A methionine set among leucines marks the patch of the TusC homolog protein where this nanobody is modelled to bind. All structures and binding outcomes here come from computation, with none measured.

Target sequence: MSKICIINTRPPYGSTAAKDALDTALVSASYDQDTSLLFLGDGIYQLMKGQQPEALPQKNPGAMFQALEMYGIENVLLCLEDMLDRGLQESDLTIPVQLLARKEIGGWLGQQDRVFNF

Starting nanobody: QVQLVESGGGLVQAGGSLRLSCAASGNIRNIIAVGWYRQTPGSQRELVATIIGDDLEDAGNTNYVDSVKGRFTISGDNAKNTVYLQMSSLKPEDTAVYYCNLVQRKSGRPGFYDYWGQGTQVTVSS

The predicted pose of the binder on its target:
């Protein structure tokens, strides 16, 4: 079982990046890979209530959370400083996340077998 | 539950100084960040300064918004569970309600709590 990290840096619209990242994560999990999602910068807006990635065409506020739960993806991480800089609160997010300080991200990524950046 | 109580706001002339305090009480464990934010009417809440981690006295893990660098200092006292914002060289644009924030990791599961104080008004006259 490989450790796979899918990095999300782009907002939920204006490109296919969010959709491609989610699709890659779901495929990875369907092949029994230990799959994690890491949200950085503007990618954190993909987790806001009222934001839905294009890969989940249903207009359900929890559609991403339901997909991740269905595929058994439990590791969703978010850069602490990027969240604080944008003034986001726990109540703004659609799913529970683990927070990593920016200085911890490099070491955490070093524990992954493969990293895909979107 | 964690309660945050700010104090130290008030009216001050431009160029003056104020020291804000934020006393935290309750179940204060698993802290991952504390900070000060400010908000003016009609604007979104703006980050002012943060300490990252559970050591409120760790000056090496502080961050500031560019507009306050060199003028404001965030610090803390672990024994008192209190966070401070020393504000100097105050400008009229620093006028805002200042809020204290504490971010706490949930125990035994993913997620976090964020707590906010009631806010304290800082008014800088020109």
């Amino acid at each position: 079982m490989s450790k796979i990290c899918i990095i999300n840096t782009r907002p939920p619209y204006g490109s296919t990046a969010a959709k491609d990242a989610l699709d890659t994560a779901l495929v990875s999990a369907s092949y029994d890979q230990d799959t994690s999602l890491l949200f950085l910068g503007d990618g954190i807006y993909q987790l806001m209530k009222g934001q839905q990635p294009e890969a989940l065409p249903q207009k359900n506020p929890g559609a991403m959370f339901q997909a991740l739960e269905m595929y058994g993806i439990e590791n969703v991480l978010l850069c602490l400083e990027d969240m604080l800089d944008r003034g986001l609160q726990e109540s703004d997010l659609t799913i529970p996340v683990q927070l990593l300080a920016r200085k911890e991200i490099g070491g955490w990524l070093g524990q992954q077998d493969r990293v895909f950046n979107f | 539950q964690v309660q945050l109580v700010e104090s130290g706001g008030g009216l001050v002339q431009a160029g003056g100084s104020l020291r804000l305090s934020c006393a935290a009480s309750g179940n204060i464990r698993n802290i991952i960040a504390v900070g000060w934010y400010r908000q003016t009417p009609g604007s979104q809440r703006e980050l002012v300064a943060t300490i990252i981690g559970d050591d409120l006295e760790d000056a090496g893990n502080t961050n500031y918004v560019d507009s306050v660098k060199g003028r404001f200092t965030i610090s803390g006292d672990n024994a008192k569970n209190t966070v401070y914002l020393q504000m100097s060289s105050l400008k009229p644009e620093d006028t805002a309600v200042y809020y204290c924030n504490l971010v706490q990791r949930k125990s035994g599961r993913p997620g976090f709590y964020d707590y906010w104080g009631q806010g304290t008004q800082v008014t800088v006259s020109s």

Residues are numbered sequentially along each chain, without an antibody numbering scheme. Every substitution is in the nanobody and is judged against the working design, the best so far.

## Trial 1

The nanobody's Phe112, in CDR3, nestles against the target's Met83, Gln89, Glu90, Leu93, Val97 and Leu99. What does p.Phe112Tyr do?

It brings a large predicted loss, and no reliable binding arrangement emerges. Tyrosine adds only a hydroxyl, so this largely hydrophobic pocket may lack room or a hydrogen-bonding partner for it.

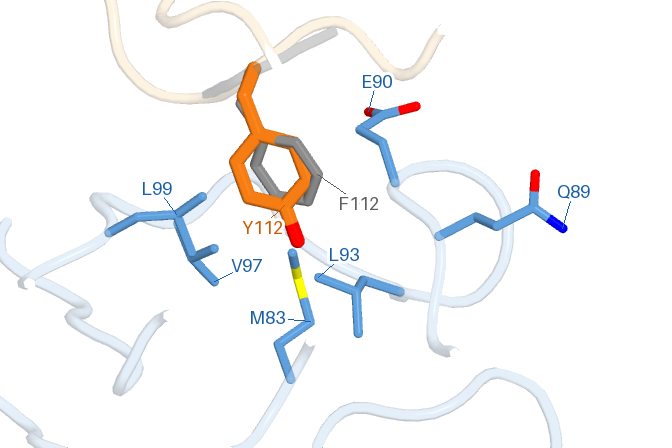
p.Phe112Tyr with target Met83, Leu93, Val97 and Leu99, showing the old side chain in gray, the new in orange and target residues in blue. Only one of the repeated predictions is pictured each time, with dashes for its possible hydrogen bonds; the text goes by what most predictions agree on, which may be fewer bonds.

## Trial 2

In CDR2, Ile52 rests against target Leu80 and Glu81. How does p.Ile52Trp fare?

The variant scores far below the working design and cannot be placed with confidence. Tryptophan's broad, rigid rings may be too bulky beside this target helix.

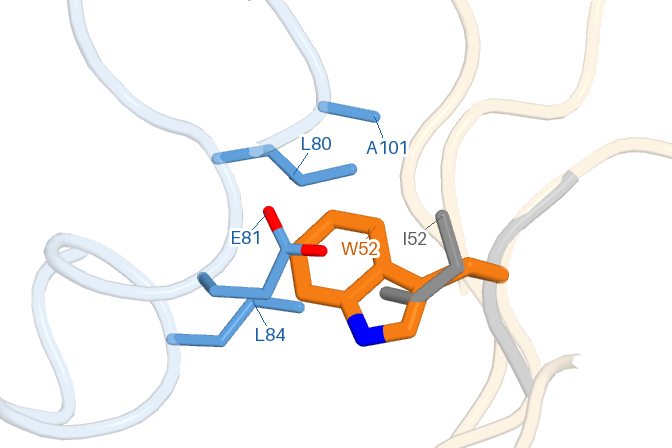
p.Ile52Trp with target Leu80 and Glu81.

## Trial 3

What happens when p.Phe112Arg replaces the ring lying against target Met83, Leu93 and their neighbors?

The result is a much poorer predicted binder, with no dependable pose. Although target Glu90 is nearby, burying a charge among hydrophobic side chains probably costs more than a salt bridge could repay.

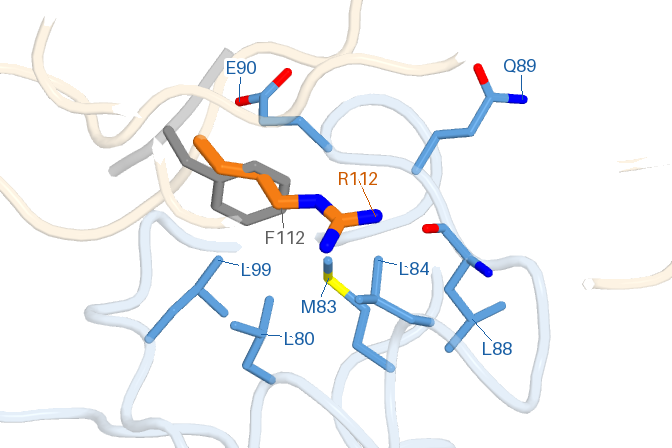
p.Phe112Arg with target Met83, Leu84, Glu90 and Leu99.

## Trial 4

Ile32, in CDR1, touches target Leu99. What follows from p.Ile32Met?

The modelled interaction gets stronger, and Met32 enters the working design. It keeps the Leu99 contact and also reaches target Leu80, while the nanobody's Phe112 loses touch with target Gln89. A longer, flexible side chain seems well suited to spanning these leucines.

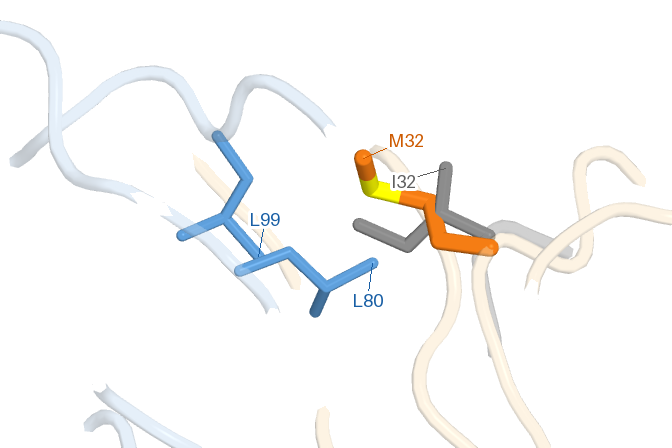
p.Ile32Met with target Leu80 and Leu99.

## Trial 5

Phe112 still contacts target Met83, Glu90, Leu93, Val97 and Leu99. How does p.Phe112Ile compare?

It scores far below the working design, and its placement is uncertain. Hydrophobicity alone appears insufficient, perhaps because a smaller, branched side chain cannot fill the space of a flat ring.

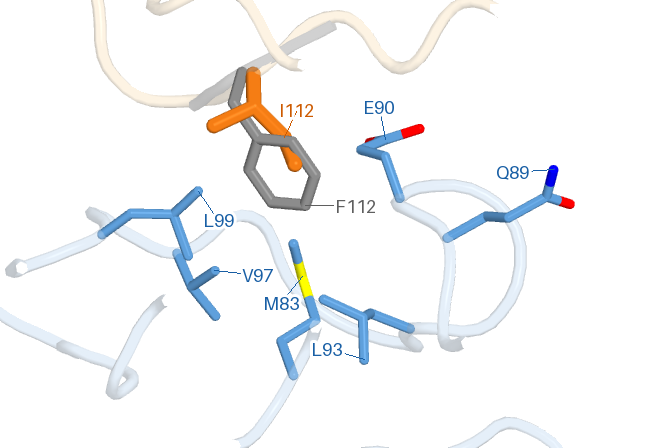
p.Phe112Ile with target Met83, Leu93, Val97 and Leu99.

## Trial 6

Gly111, in CDR3, forms a backbone-to-backbone hydrogen bond with target Val97. What is the effect of p.Gly111Asp?

Predicted binding is about level, so Gly111 stays. The nanobody adopts a different pose, however, with Asp111 touching target Gln51 and hydrogen bonding to its backbone. The tie therefore does not show that aspartate fits the original interface.

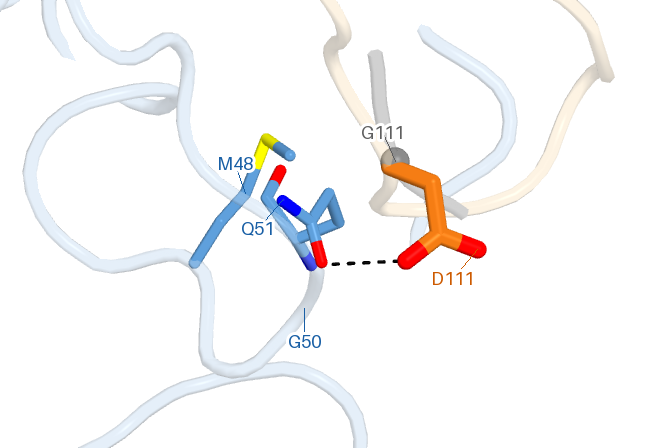
p.Gly111Asp with target Met48, Gly50 and Gln51.

## Trial 7

Thr50, in CDR2, only grazes target Leu84. Where does p.Thr50Leu leave the design?

The modelled interaction gets much weaker. Leu50 does settle against Leu84, but the nanobody's Ala33 loses contact with target Leu80. The extra bulk may push neighboring parts of the interface apart.

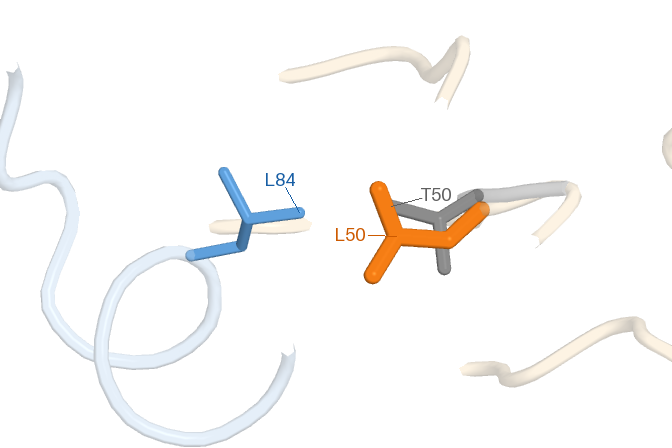
p.Thr50Leu with target Leu84.

## Trial 8

Ala33, in CDR1, sits against target Leu80. What comes of p.Ala33Asp?

A large predicted loss follows, with no convincing pose. Aspartate would probably have to shed water to lie against a leucine that offers its charge nothing in return.

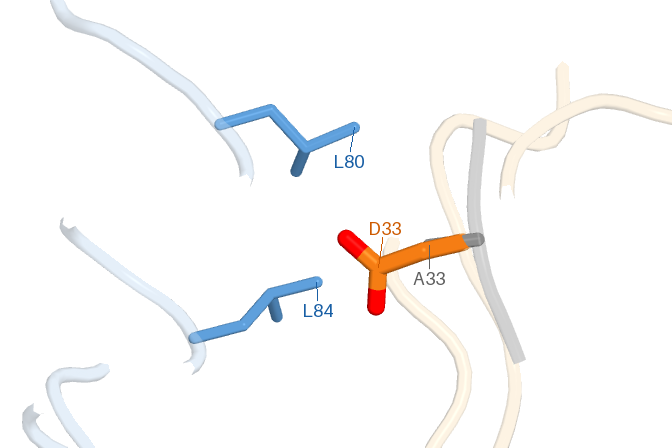
p.Ala33Asp with target Leu80 and Leu84.

## Trial 9

How does the Phe112 pocket, lined by target Met83, Leu93, Val97 and Leu99, respond to p.Phe112Val?

This variant is a far poorer predicted binder and has no trustworthy placement. Valine is smaller still than isoleucine and likely leaves much of the pocket empty.

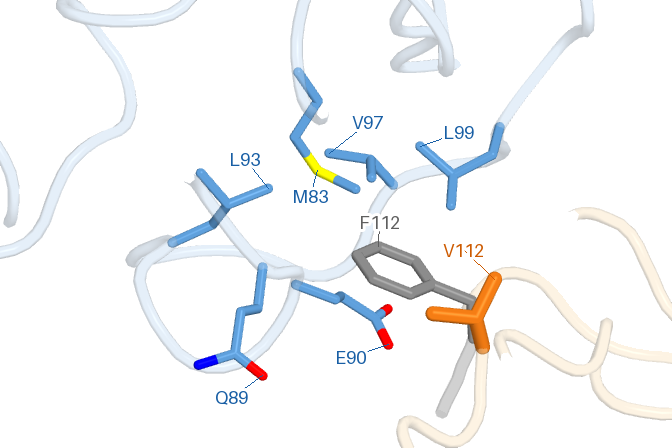
p.Phe112Val with target Met83, Leu93, Val97 and Leu99.

## Trial 10

Val103, in CDR3, lightly brushes target Leu80, Leu84 and Leu99. What does p.Val103Ala change?

The design scores far below the working design, and the pose becomes unreliable. Such faint contacts hardly explain a loss this large. Valine may fill space between the leucines or help brace its own loop.

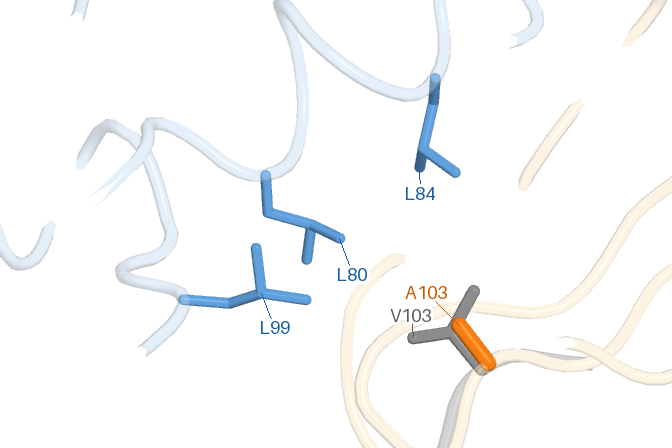
p.Val103Ala with target Leu80, Leu84 and Leu99.

## Trial 11

Lys106, also in CDR3, has no consistent contact with the target. What results from p.Lys106Arg?

There is a predicted gain, and Arg106 is carried forward alongside Met32. Arginine preserves the positive charge and likewise makes no lasting contact, so the contacts leave this gain unexplained.

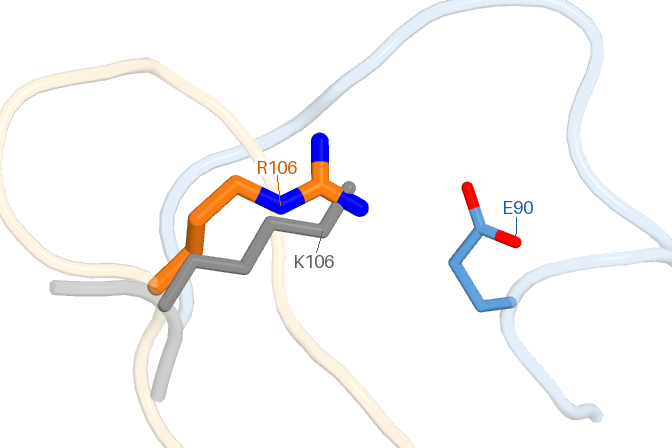
p.Lys106Arg with target Glu90.

## Trial 12

Asn101, at the base of CDR3, makes only glancing contact with target Leu84. How does p.Asn101Asp turn out?

The modelled interaction gets much weaker, and no pose can be trusted. The size hardly changes, which points to the new negative charge as a poor neighbor for the leucine.

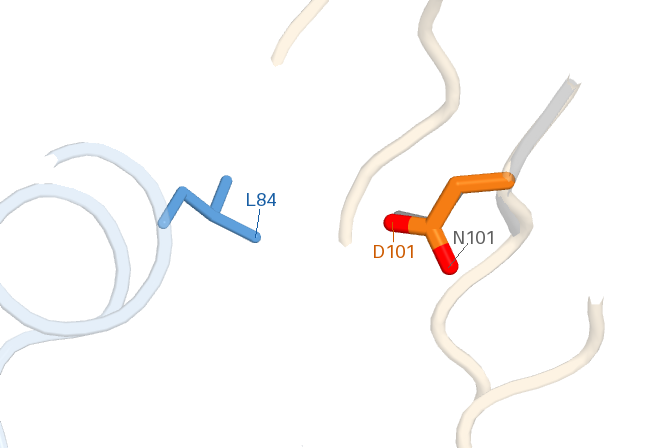
p.Asn101Asp with target Leu84.

## Trial 13

With Asn101 still just skimming target Leu84, what does p.Asn101Ala do?

It gives a better predicted binder, and Ala101 joins the working design. Alanine itself makes no persistent target contact, but framework Leu47 now meets target Leu84, and framework Trp116 rests against target Gln89. Removing a polar group may let the surrounding surfaces close together, consistent with the poor showing of aspartate.

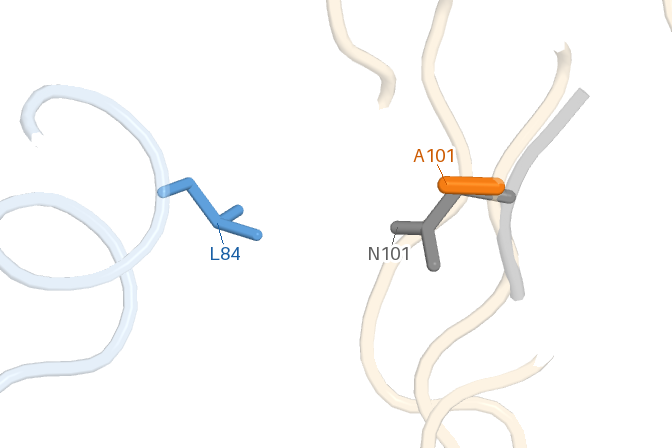
p.Asn101Ala with target Leu84.

## Trial 14

Phe112 remains against target Met83, Glu90, Leu93, Val97 and Leu99. What is the outcome of p.Phe112Ser?

The predicted loss is large. Serine only skims target Glu90 and Leu99. Elsewhere, the nanobody's Ala33 parts from target Leu80, while its Leu47 loses contact with target Leu84 and its Tyr37 loses a hydrogen bond to that residue's backbone. The phenylalanine ring apparently helps seat the whole interface.

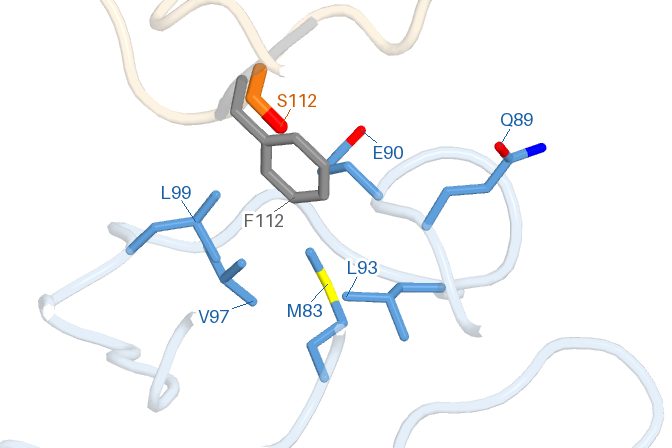
p.Phe112Ser with target Met83, Glu90, Leu93 and Leu99.

## Trial 15

Asp114, in CDR3, touches target Gln89 and hydrogen bonds to the backbone of target Glu90. How does p.Asp114Glu perform?

It scores far below the working design. Glu114 keeps those interactions, and the nanobody's Arg105 even gains a salt bridge to target Glu104. Yet the framework loses the hydrogen bonds from Tyr37 to the target's Leu84 backbone and from Trp116 to target Gln89, along with Leu47's contact with target Asp85. Accommodating the longer side chain may shift the framework out of place.

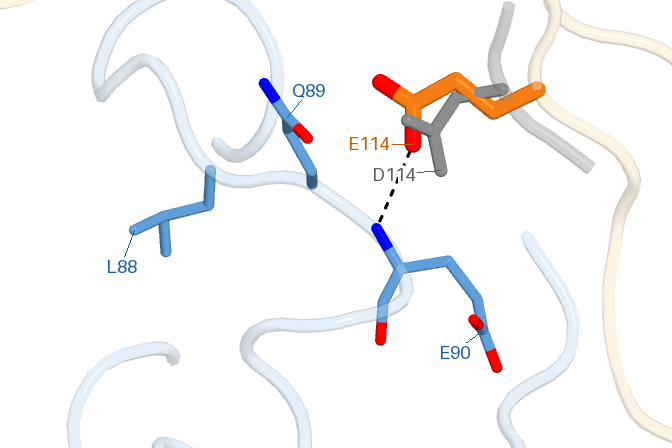
p.Asp114Glu with target Gln89 and Glu90.

## Trial 16

Ile52 continues to lie against target Leu80 and Glu81. What follows from p.Ile52Asn?

The variant is a poorer predicted binder, so Ile52 stays. Asn52 hydrogen bonds to Glu81 but gives up the Leu80 contact. In the framework, Tyr37 gains contact with target Gly87 and Arg45 a hydrogen bond to target Gln89, while Leu47 leaves target Leu84 and Trp116 loses its hydrogen bond to Gln89. Together with the tryptophan result, this suggests a preference for a medium-sized hydrophobic side chain.

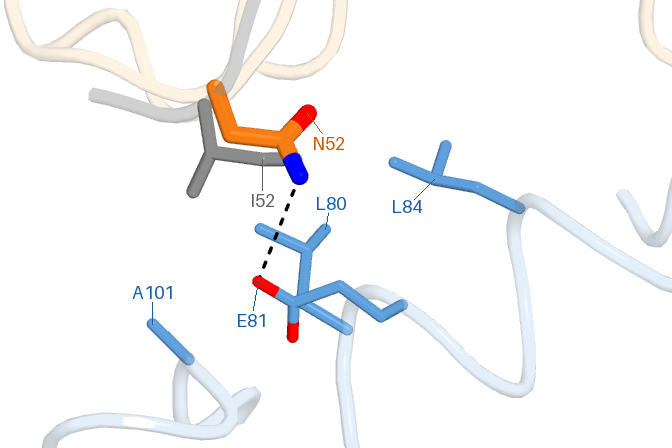
p.Ile52Asn with target Leu80 and Glu81.

## What the target favors

The best design overall is p.Ile32Met/p.Asn101Ala/p.Lys106Arg. It scores far above the starting nanobody, with a confidently modelled interface.

Final nanobody: QVQLVESGGGLVQAGGSLRLSCAASGNIRNIMAVGWYRQTPGSQRELVATIIGDDLEDAGNTNYVDSVKGRFTISGDNAKNTVYLQMSSLKPEDTAVYYCALVQRRSGRPGFYDYWGQGTQVTVSS

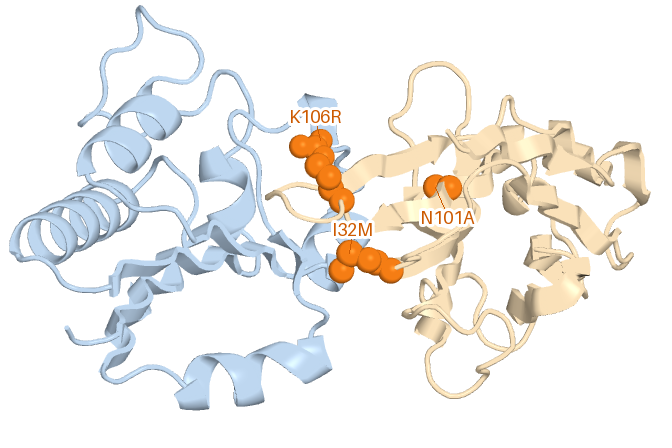
The whole final complex, with the target in pale blue, the nanobody in pale orange and side chains that differ from the start as orange spheres.

The predictions favor phenylalanine at nanobody position 112, filling the pocket around target Met83, Leu93, Val97 and Leu99. Every replacement tried there brings a large predicted loss. Around target Leu80, Leu84 and Leu99, they favor nonpolar side chains of fitting size: flexible Met32, small Ala33 and Ala101, and branched Ile52 and Val103. Arginine is preferred to lysine at nanobody position 106, for no evident reason.

Polar contacts complete the modelled interface. The nanobody's Gly111, Asp114 and Tyr37 hydrogen bond to the target backbone at Val97, Glu90 and Leu84, respectively. Its framework also contributes Trp116, bonded to target Gln89, and Leu47, against target Leu84 and Asp85.

The predictions argue against negative charge beside the target's leucines, extra bulk at nanobody positions 50 and 52, trimming Val103 and lengthening Asp114. A new contact, even a salt bridge, can accompany weaker predicted binding when the surrounding fit is disturbed.